Our target was a DUF2513 domain-containing protein from Sutterella: MVRNWGDVREVLEDIERDRLGEKLKKLDDNLTIASQLPTTDPEAVAAHEAENRYYEHLLMLIEAGLVQGVKVRTKPAPPPWYYDIEYPRLTMEGHDLLAALRSKTVWAAVKEKAFSLSIPITIELIKTVLSSIAKGI

The starting design was an 88-residue minibinder: MSEAKRERIERLMYAIKNYIIKQEVKAESDEAAERYDNYFMIFRDAVLAYPGDLDELRRRLERFEPYVDPRDRELLRLIRLLLEAVAA

A model of the two together, with the target as the first chain:
Amino acid sequence: MVRNWGDVREVLEDIERDRLGEKLKKLDDNLTIASQLPTTDPEAVAAHEAENRYYEHLLMLIEAGLVQGVKVRTKPAPPPWYYDIEYPRLTMEGHDLLAALRSKTVWAAVKEKAFSLSIPITIELIKTVLSSIAKGI
Amino acid sequence: MSEAKRERIERLMYAIKNYIIKQEVKAESDEAAERYDNYFMIFRDAVLAYPGDLDELRRRLERFEPYVDPRDRELLRLIRLLLEAVAA
Repeated sequence: MVRNWGDVREVLEDIERDRLGEKLKKLDDNLTIASQLPTTDPEAVAAHEAENRYYEHLLMLIEAGLVQGVKVRTKPAPPPWYYDIEYPRLTMEGHDLLAALRSKTVWAAVKEKAFSLSIPITIELIKTVLSSIAKGI
Repeated sequence: MSEAKRERIERLMYAIKNYIIKQEVKAESDEAAERYDNYFMIFRDAVLAYPGDLDELRRRLERFEPYVDPRDRELLRLIRLLLEAVAA
């Protein structure tokens, strides 16, 4: 799984805007249509990649405690992803992460910290930078 | 590696980092901001090889250079200066 912060932001925004169910249905419908094409067809490849990327980021955010009211699972048989939606919503930490991703100033501070410490950007690093800013208030 | 070489490499690494972050912060479109965000991620991954493996740093910078939009002459100039400093 490739961690992409633009993809993380998209998932968080879909949940904030109450569009997660619509998005998941669209991804699943696109994959259903793509399953009628050869597996090497670029459209079929793109549909499989888009579904996996979105569900993997969503699962990661759920496991990190940033999203609640939805569960996702993978299965060995098609369709590869299963979800159960009750009331999907961001936790307080989920809202904080989304705010950090939307703020060019905060996001720049995260990058400066990662660079100075020679480490990758992670959810834990972002939380640390946010905590440092909060203490400075 | 000489102290002069180390200082030049590190100065250029910080110049590139500062340039990329500045361009992202002042970007006027989401597309431009995303482009510089991607540049930061690739560049940061490259400099993790420094100082332990200068050959790996060179190889990663050589892969980064063609990814940069050829119209960004300043970023390309800085990358080429860093490659020269690594090779010296």

The site ran mainly from target Lys104 to Ile121, a helix followed by a loop. From the binder's first helix, Lys17 formed a salt bridge with target Glu112, and Glu24 with target Lys111. From the second, Asp37 engaged target Trp107 and Lys111, while side chains of both helices gathered around target Phe115.

All structures and outcomes here came from computational prediction, with no assay behind them. Each mutant was built on and compared with the working design, the best so far.

One would have expected the first mutant, p.Lys17Glu+p.Phe40Trp, to bind far more weakly than the starting design. Lys17 had paired with target Glu112, and Phe40 had rested against target Lys111 and Phe115. The mutant could not be placed reliably; repulsion between the glutamates was plausible, but so was crowding by tryptophan.

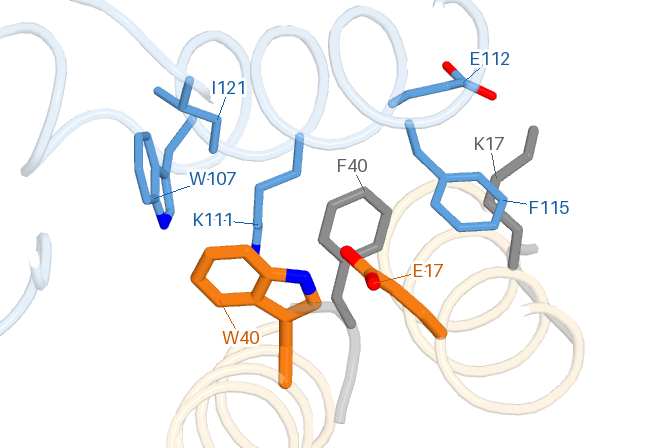
Here is p.Lys17Glu+p.Phe40Trp, with old side chains gray, new ones orange, and target residues, including Lys111, Glu112 and Phe115, blue. Only one of the repeated predictions is pictured each time, with dashes for its possible hydrogen bonds; some don't hold up in repeat predictions, and the text doesn't count them.

Next, p.Met13Trp+p.Lys17Arg greatly weakened predicted affinity. Met13 had only grazed target Phe115, and arginine preserved the charge at 17, yet no dependable complex emerged. Either tryptophan's bulk or arginine's shape might have interfered.

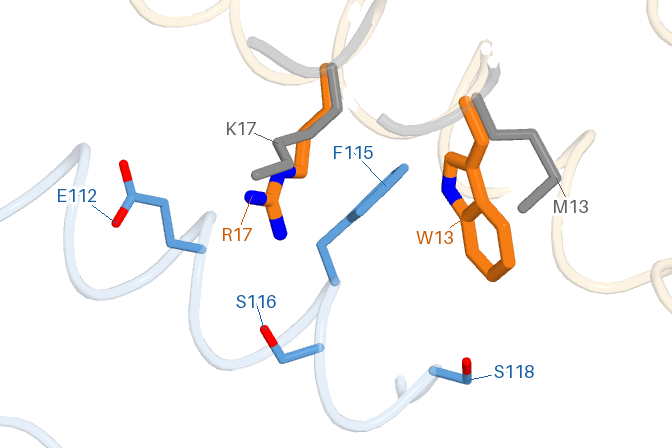
This is p.Met13Trp+p.Lys17Arg beside target Glu112, Phe115, Ser116 and Ser118.

For p.Asp45Glu, the modelled strength of binding persisted. Neither acid made steady contact with the target. Nearby, binder Arg44 gained a hydrogen bond to the backbone of target Ile119, while Leu48 left target Ser118. The mutation was not kept.

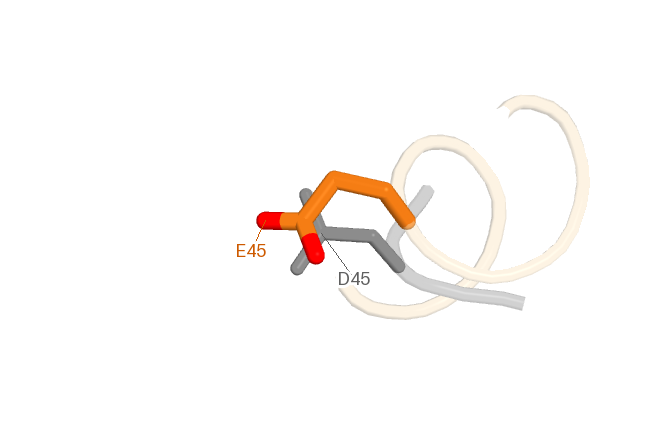
The p.Asp45Glu mutation appears with no target residue close enough to draw.

The p.Lys17Glu+p.Asp37Glu mutant was expected to bind much more weakly. Asp37 had hydrogen-bonded to target Trp107 and paired with target Lys111. Lengthening it while reversing the charge at 17 may have disturbed both polar anchors, although the new geometry was too uncertain to tell.

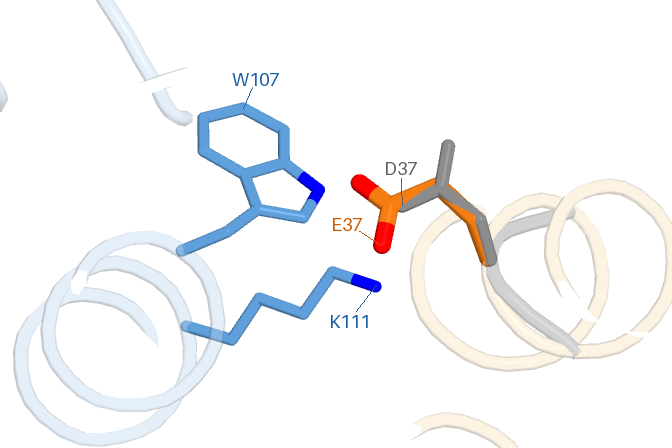
Laid onto the earlier pose, p.Asp37Glu appears with target Trp107 and Lys111.

The pair p.Ile21Tyr+p.Phe40Tyr sharply lowered computed affinity and gave no trustworthy arrangement. Ile21 had nestled against Ala108, Lys111 and Glu112 on the target helix. Both replacements were larger and more polar, so either might have fitted poorly.

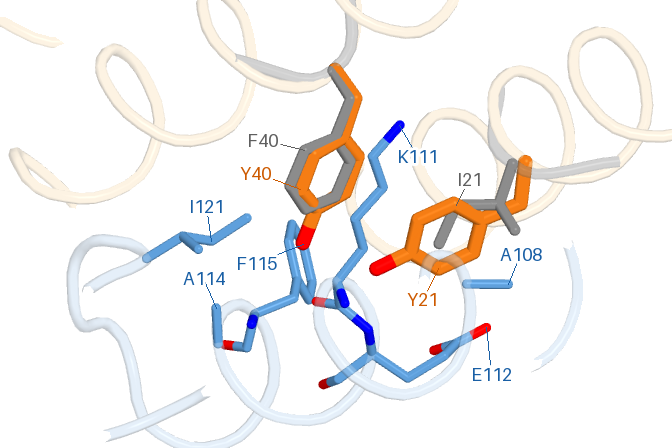
Overlaid on the earlier pose, p.Ile21Tyr+p.Phe40Tyr appears with target Ala108, Lys111, Glu112 and Phe115.

With p.Val25Ile, predicted binding held about steady. Valine had brushed target Lys104 and Ala108; the larger isoleucine settled against Ala108, and binder Arg44 picked up contacts too. The extra contact brought no evident benefit, and valine stayed.

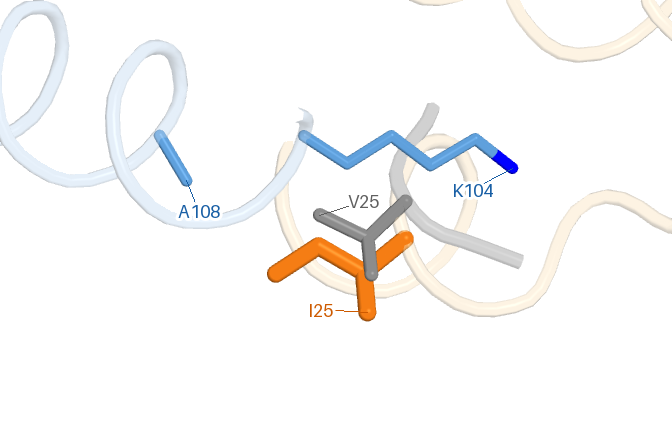
This view shows p.Val25Ile with target Lys104 and Ala108.

One would have expected p.Ala27Arg+p.Arg44Glu to bind far less tightly. Ala27, in a binder loop, had made a backbone hydrogen bond to target Lys104, while Arg44 had skimmed the target loop. Arginine near that lysine might have been repelled, but no reliable structure emerged, and neither mutation was isolated.

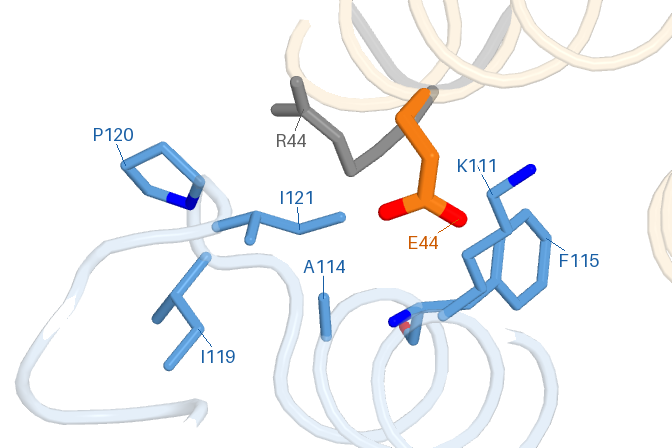
On the earlier pose, p.Arg44Glu is drawn with target Phe115, Ile119, Pro120 and Ile121.

On its own, p.Lys17Gln greatly weakened predicted affinity, leaving the binder's placement uncertain. Lysine had laid its chain against target Glu112 and Phe115 and offered the glutamate a positive charge. Neutral, shorter glutamine could not form that salt bridge, suggesting that charge and reach mattered here.

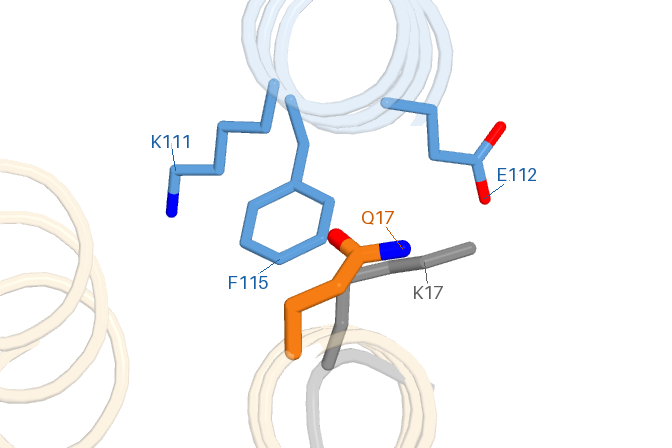
Here p.Lys17Gln sits beside target Lys111, Glu112 and Phe115.

For p.Ala27Met, the computed strength of binding shrank. The backbone hydrogen bond to target Lys104 survived the larger side chain, so the contacts did not explain the loss.

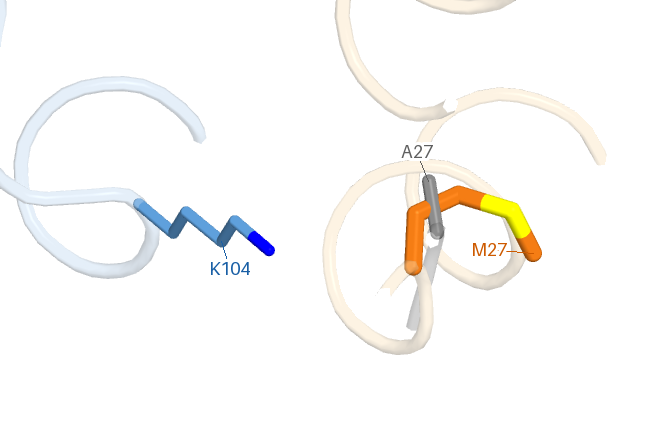
This close-up shows p.Ala27Met and target Lys104.

The p.Met41Phe mutant was expected to bind more tightly. On the second helix, methionine had lain against target Trp107 and Ile121; phenylalanine kept both and also reached target Lys111. A broad, rigid ring probably filled this largely hydrophobic patch better. Elsewhere, Arg44 gained a hydrogen bond to the backbone of target Ile119, and Leu48 lost target Ser118. This mutant became the working design.

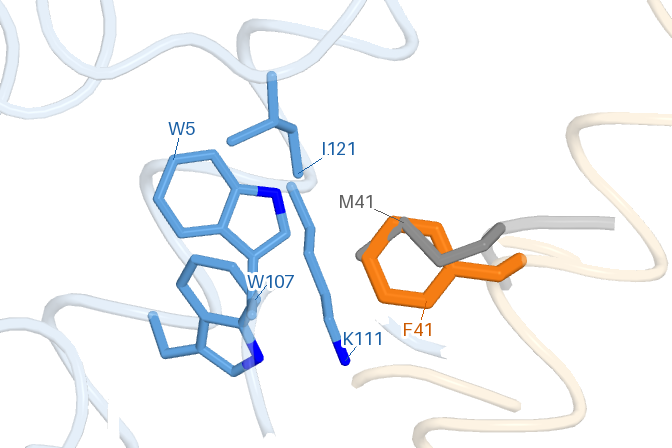
Target Trp5, Trp107, Lys111 and Ile121 are drawn around p.Met41Phe.

On that background, p.Lys17Trp+p.Ala33Asp severely reduced modelled affinity, and no clear binding position emerged. Ala33 had scarcely touched target Lys104, so removing the Lys17 salt bridge seemed the likelier cause, given the glutamine result.

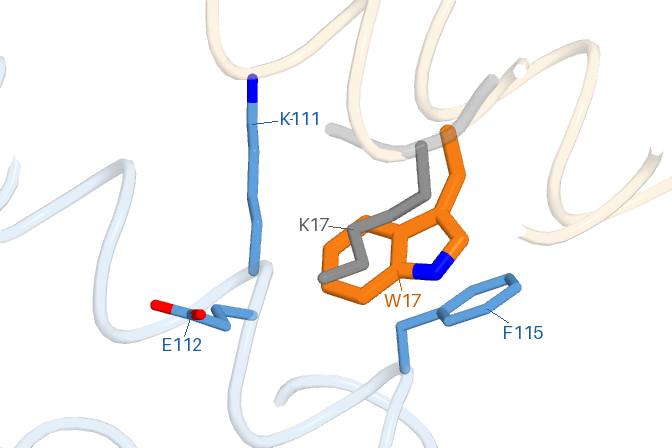
Here p.Lys17Trp appears with target Lys111, Glu112 and Phe115.

For p.Ala27Pro+p.Phe40Leu, predicted binding fell steeply, with no credible complex to inspect. Proline could have distorted the loop that met target Lys104, or leucine could have been a poor substitute for the ring against target Lys111 and Phe115.

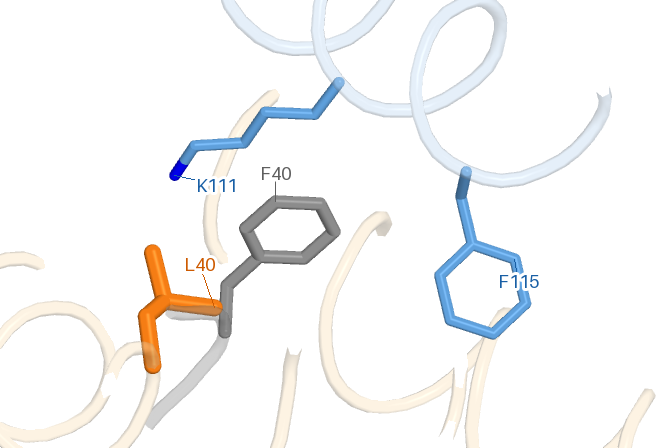
Laid onto the earlier pose, p.Phe40Leu appears with target Lys111 and Phe115.

One would have expected p.Phe40Gln+p.Arg44Gln to bind much more weakly. It replaced both that aromatic ring and the arginine bonded to the backbone of target Ile119. Lost hydrophobic packing was one possible reason, but the new contacts could not be established.

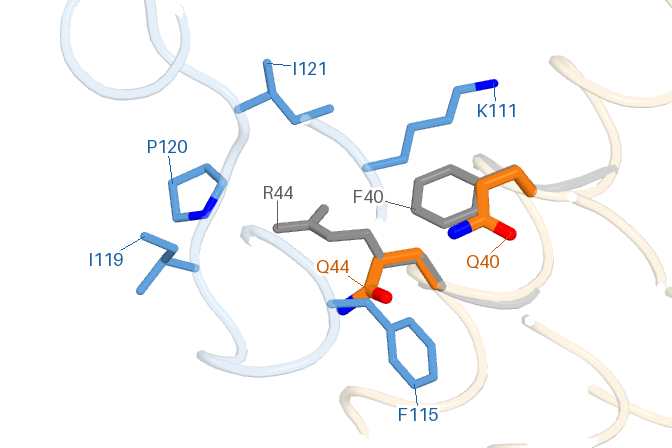
On the earlier pose, p.Phe40Gln+p.Arg44Gln is shown with target Lys111, Phe115 and Ile119.

The p.Met13Glu mutation left computed affinity about as it was, and was not retained. Both side chains merely brushed target Phe115, which probably explained why this peripheral position tolerated a charge.

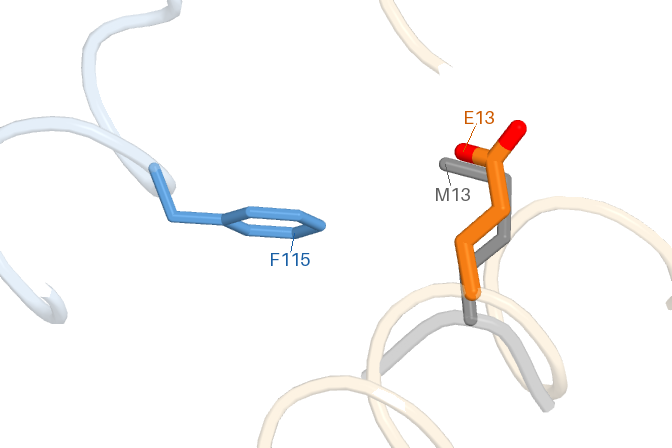
This is p.Met13Glu beside target Phe115.

For p.Asp37Ser+p.Phe43Tyr, the modelled strength of binding shrank greatly. Serine hydrogen-bonded to target Lys111, but the salt bridge and the bond to target Trp107 were gone. Tyr43 still leaned on target Phe115, as phenylalanine had, so the contacts pointed toward position 37 without clearing the tyrosine.

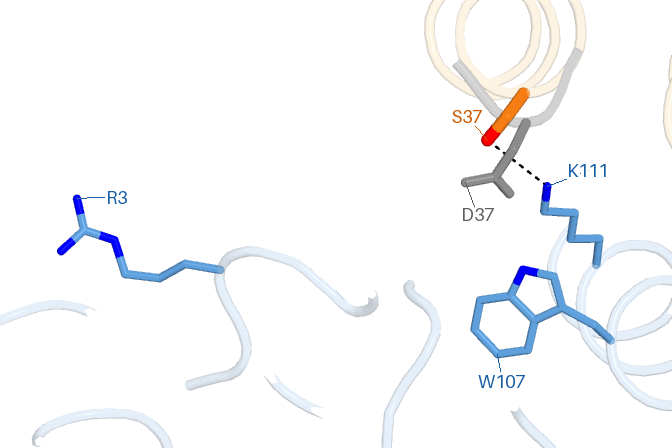
Here p.Asp37Ser is shown with target Arg3, Trp107 and Lys111.

The single mutant p.Asp37Met was expected to bind far more weakly, and could not be positioned with confidence. Methionine lacked the carboxylate that had linked target Trp107 and Lys111, strengthening the case that those polar interactions were important.

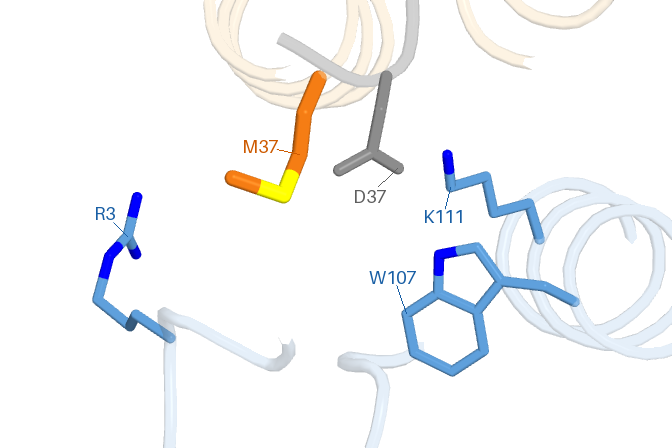
Target Arg3, Trp107 and Lys111 accompany p.Asp37Met.

Together, p.Tyr14Leu+p.Lys17Asn weakened predicted affinity. Both new residues still touched target Phe115, but the salt bridge to target Glu112 disappeared, and binder Phe40, Phe43 and Val47 all lost their packing against Phe115. Changes in the first helix thus seemed to unsettle the second, although the penalty was milder than for the earlier Lys17 mutants.

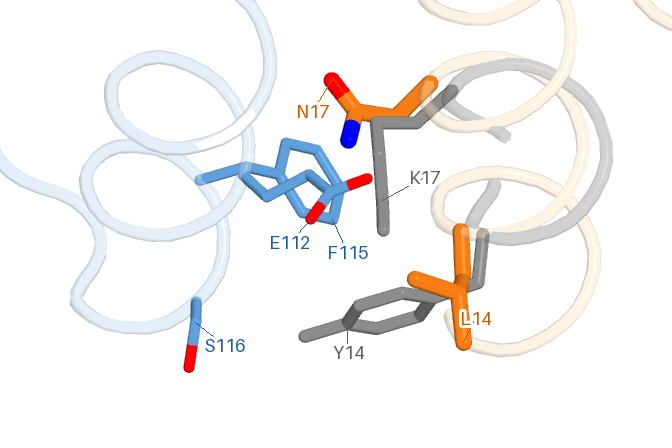
This is p.Tyr14Leu+p.Lys17Asn with target Glu112, Phe115 and Ser116.

For p.Asn18Asp+p.Arg44His, the computed strength of binding grew. His44 kept the hydrogen bond to the backbone of target Ile119 and added packing against target Phe115. Binder Met13 gained contact with Phe115 as Phe40 lost it, and Leu48 settled on target Ser118 and Ile119. Asn18 had hardly touched target Glu112, and aspartate now put a like charge near it. Better packing may have outweighed that repulsion, but neither mutation was tested alone. Both entered the working design.

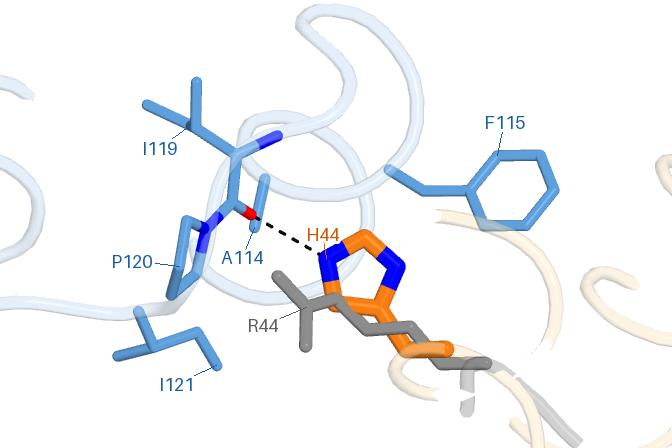
Here p.Arg44His appears with target Ala114, Phe115, Ile119, Pro120 and Ile121.

One would have expected p.His44Phe to bind about as tightly as that design. Phenylalanine gave up the hydrogen bond but lay against target Ala114, Phe115, Ser118 and Ile119, with some contacts shifting elsewhere. Broader packing apparently compensated without improving matters, so histidine stayed.

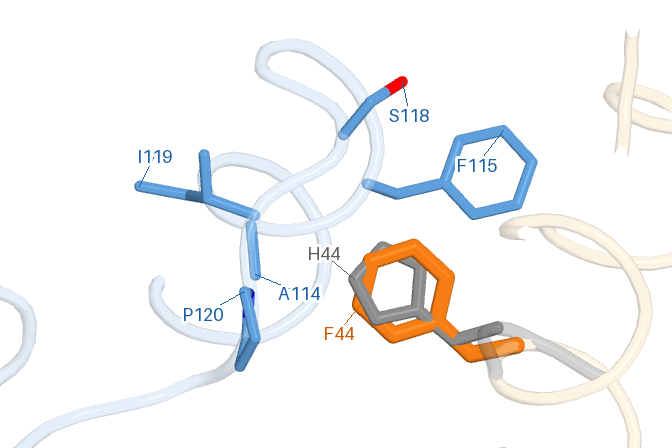
This view shows p.His44Phe with target Ala114, Phe115, Ser118, Ile119 and Pro120.

The best design overall, predicted to bind more tightly than the start and with a confidently modelled interface, carried p.Asn18Asp+p.Met41Phe+p.Arg44His: MSEAKRERIERLMYAIKDYIIKQEVKAESDEAAERYDNYFFIFHDAVLAYPGDLDELRRRLERFEPYVDPRDRELLRLIRLLLEAVAA

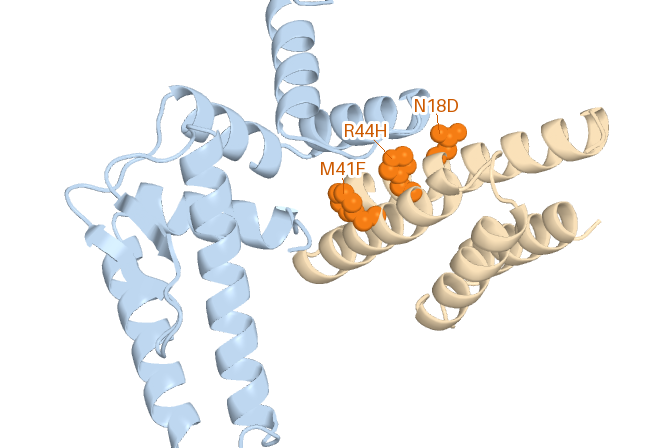
The whole final complex shows the target pale blue, the binder pale orange, and side chains changed from the start as orange spheres.

So what did this target want? The predictions favored a binder with complementary charges along the target helix: Lys17 for target Glu112, and Asp37 for target Lys111 and Trp107, with Glu24 also pairing with that lysine. They favored hydrophobic cover for target Phe115, supplied by Met13, Tyr14, Phe43 and Val47, with Ile21 and Phe40 against target Lys111. Phenylalanine at binder position 41, finally resting on target Trp5, Trp107 and Ile121, was the one gain traced to a single mutation. At 44, either a histidine or a phenylalanine ring suited the space beside the target loop.

The predictions argued most directly against removing the charges at binder positions 17 and 37, and against methionine at 27. Every replacement of Phe40 also fared badly, though always alongside another mutation. Changes at the fringe, such as Glu13, Ile25 or Glu45 in the binder, made little predicted difference.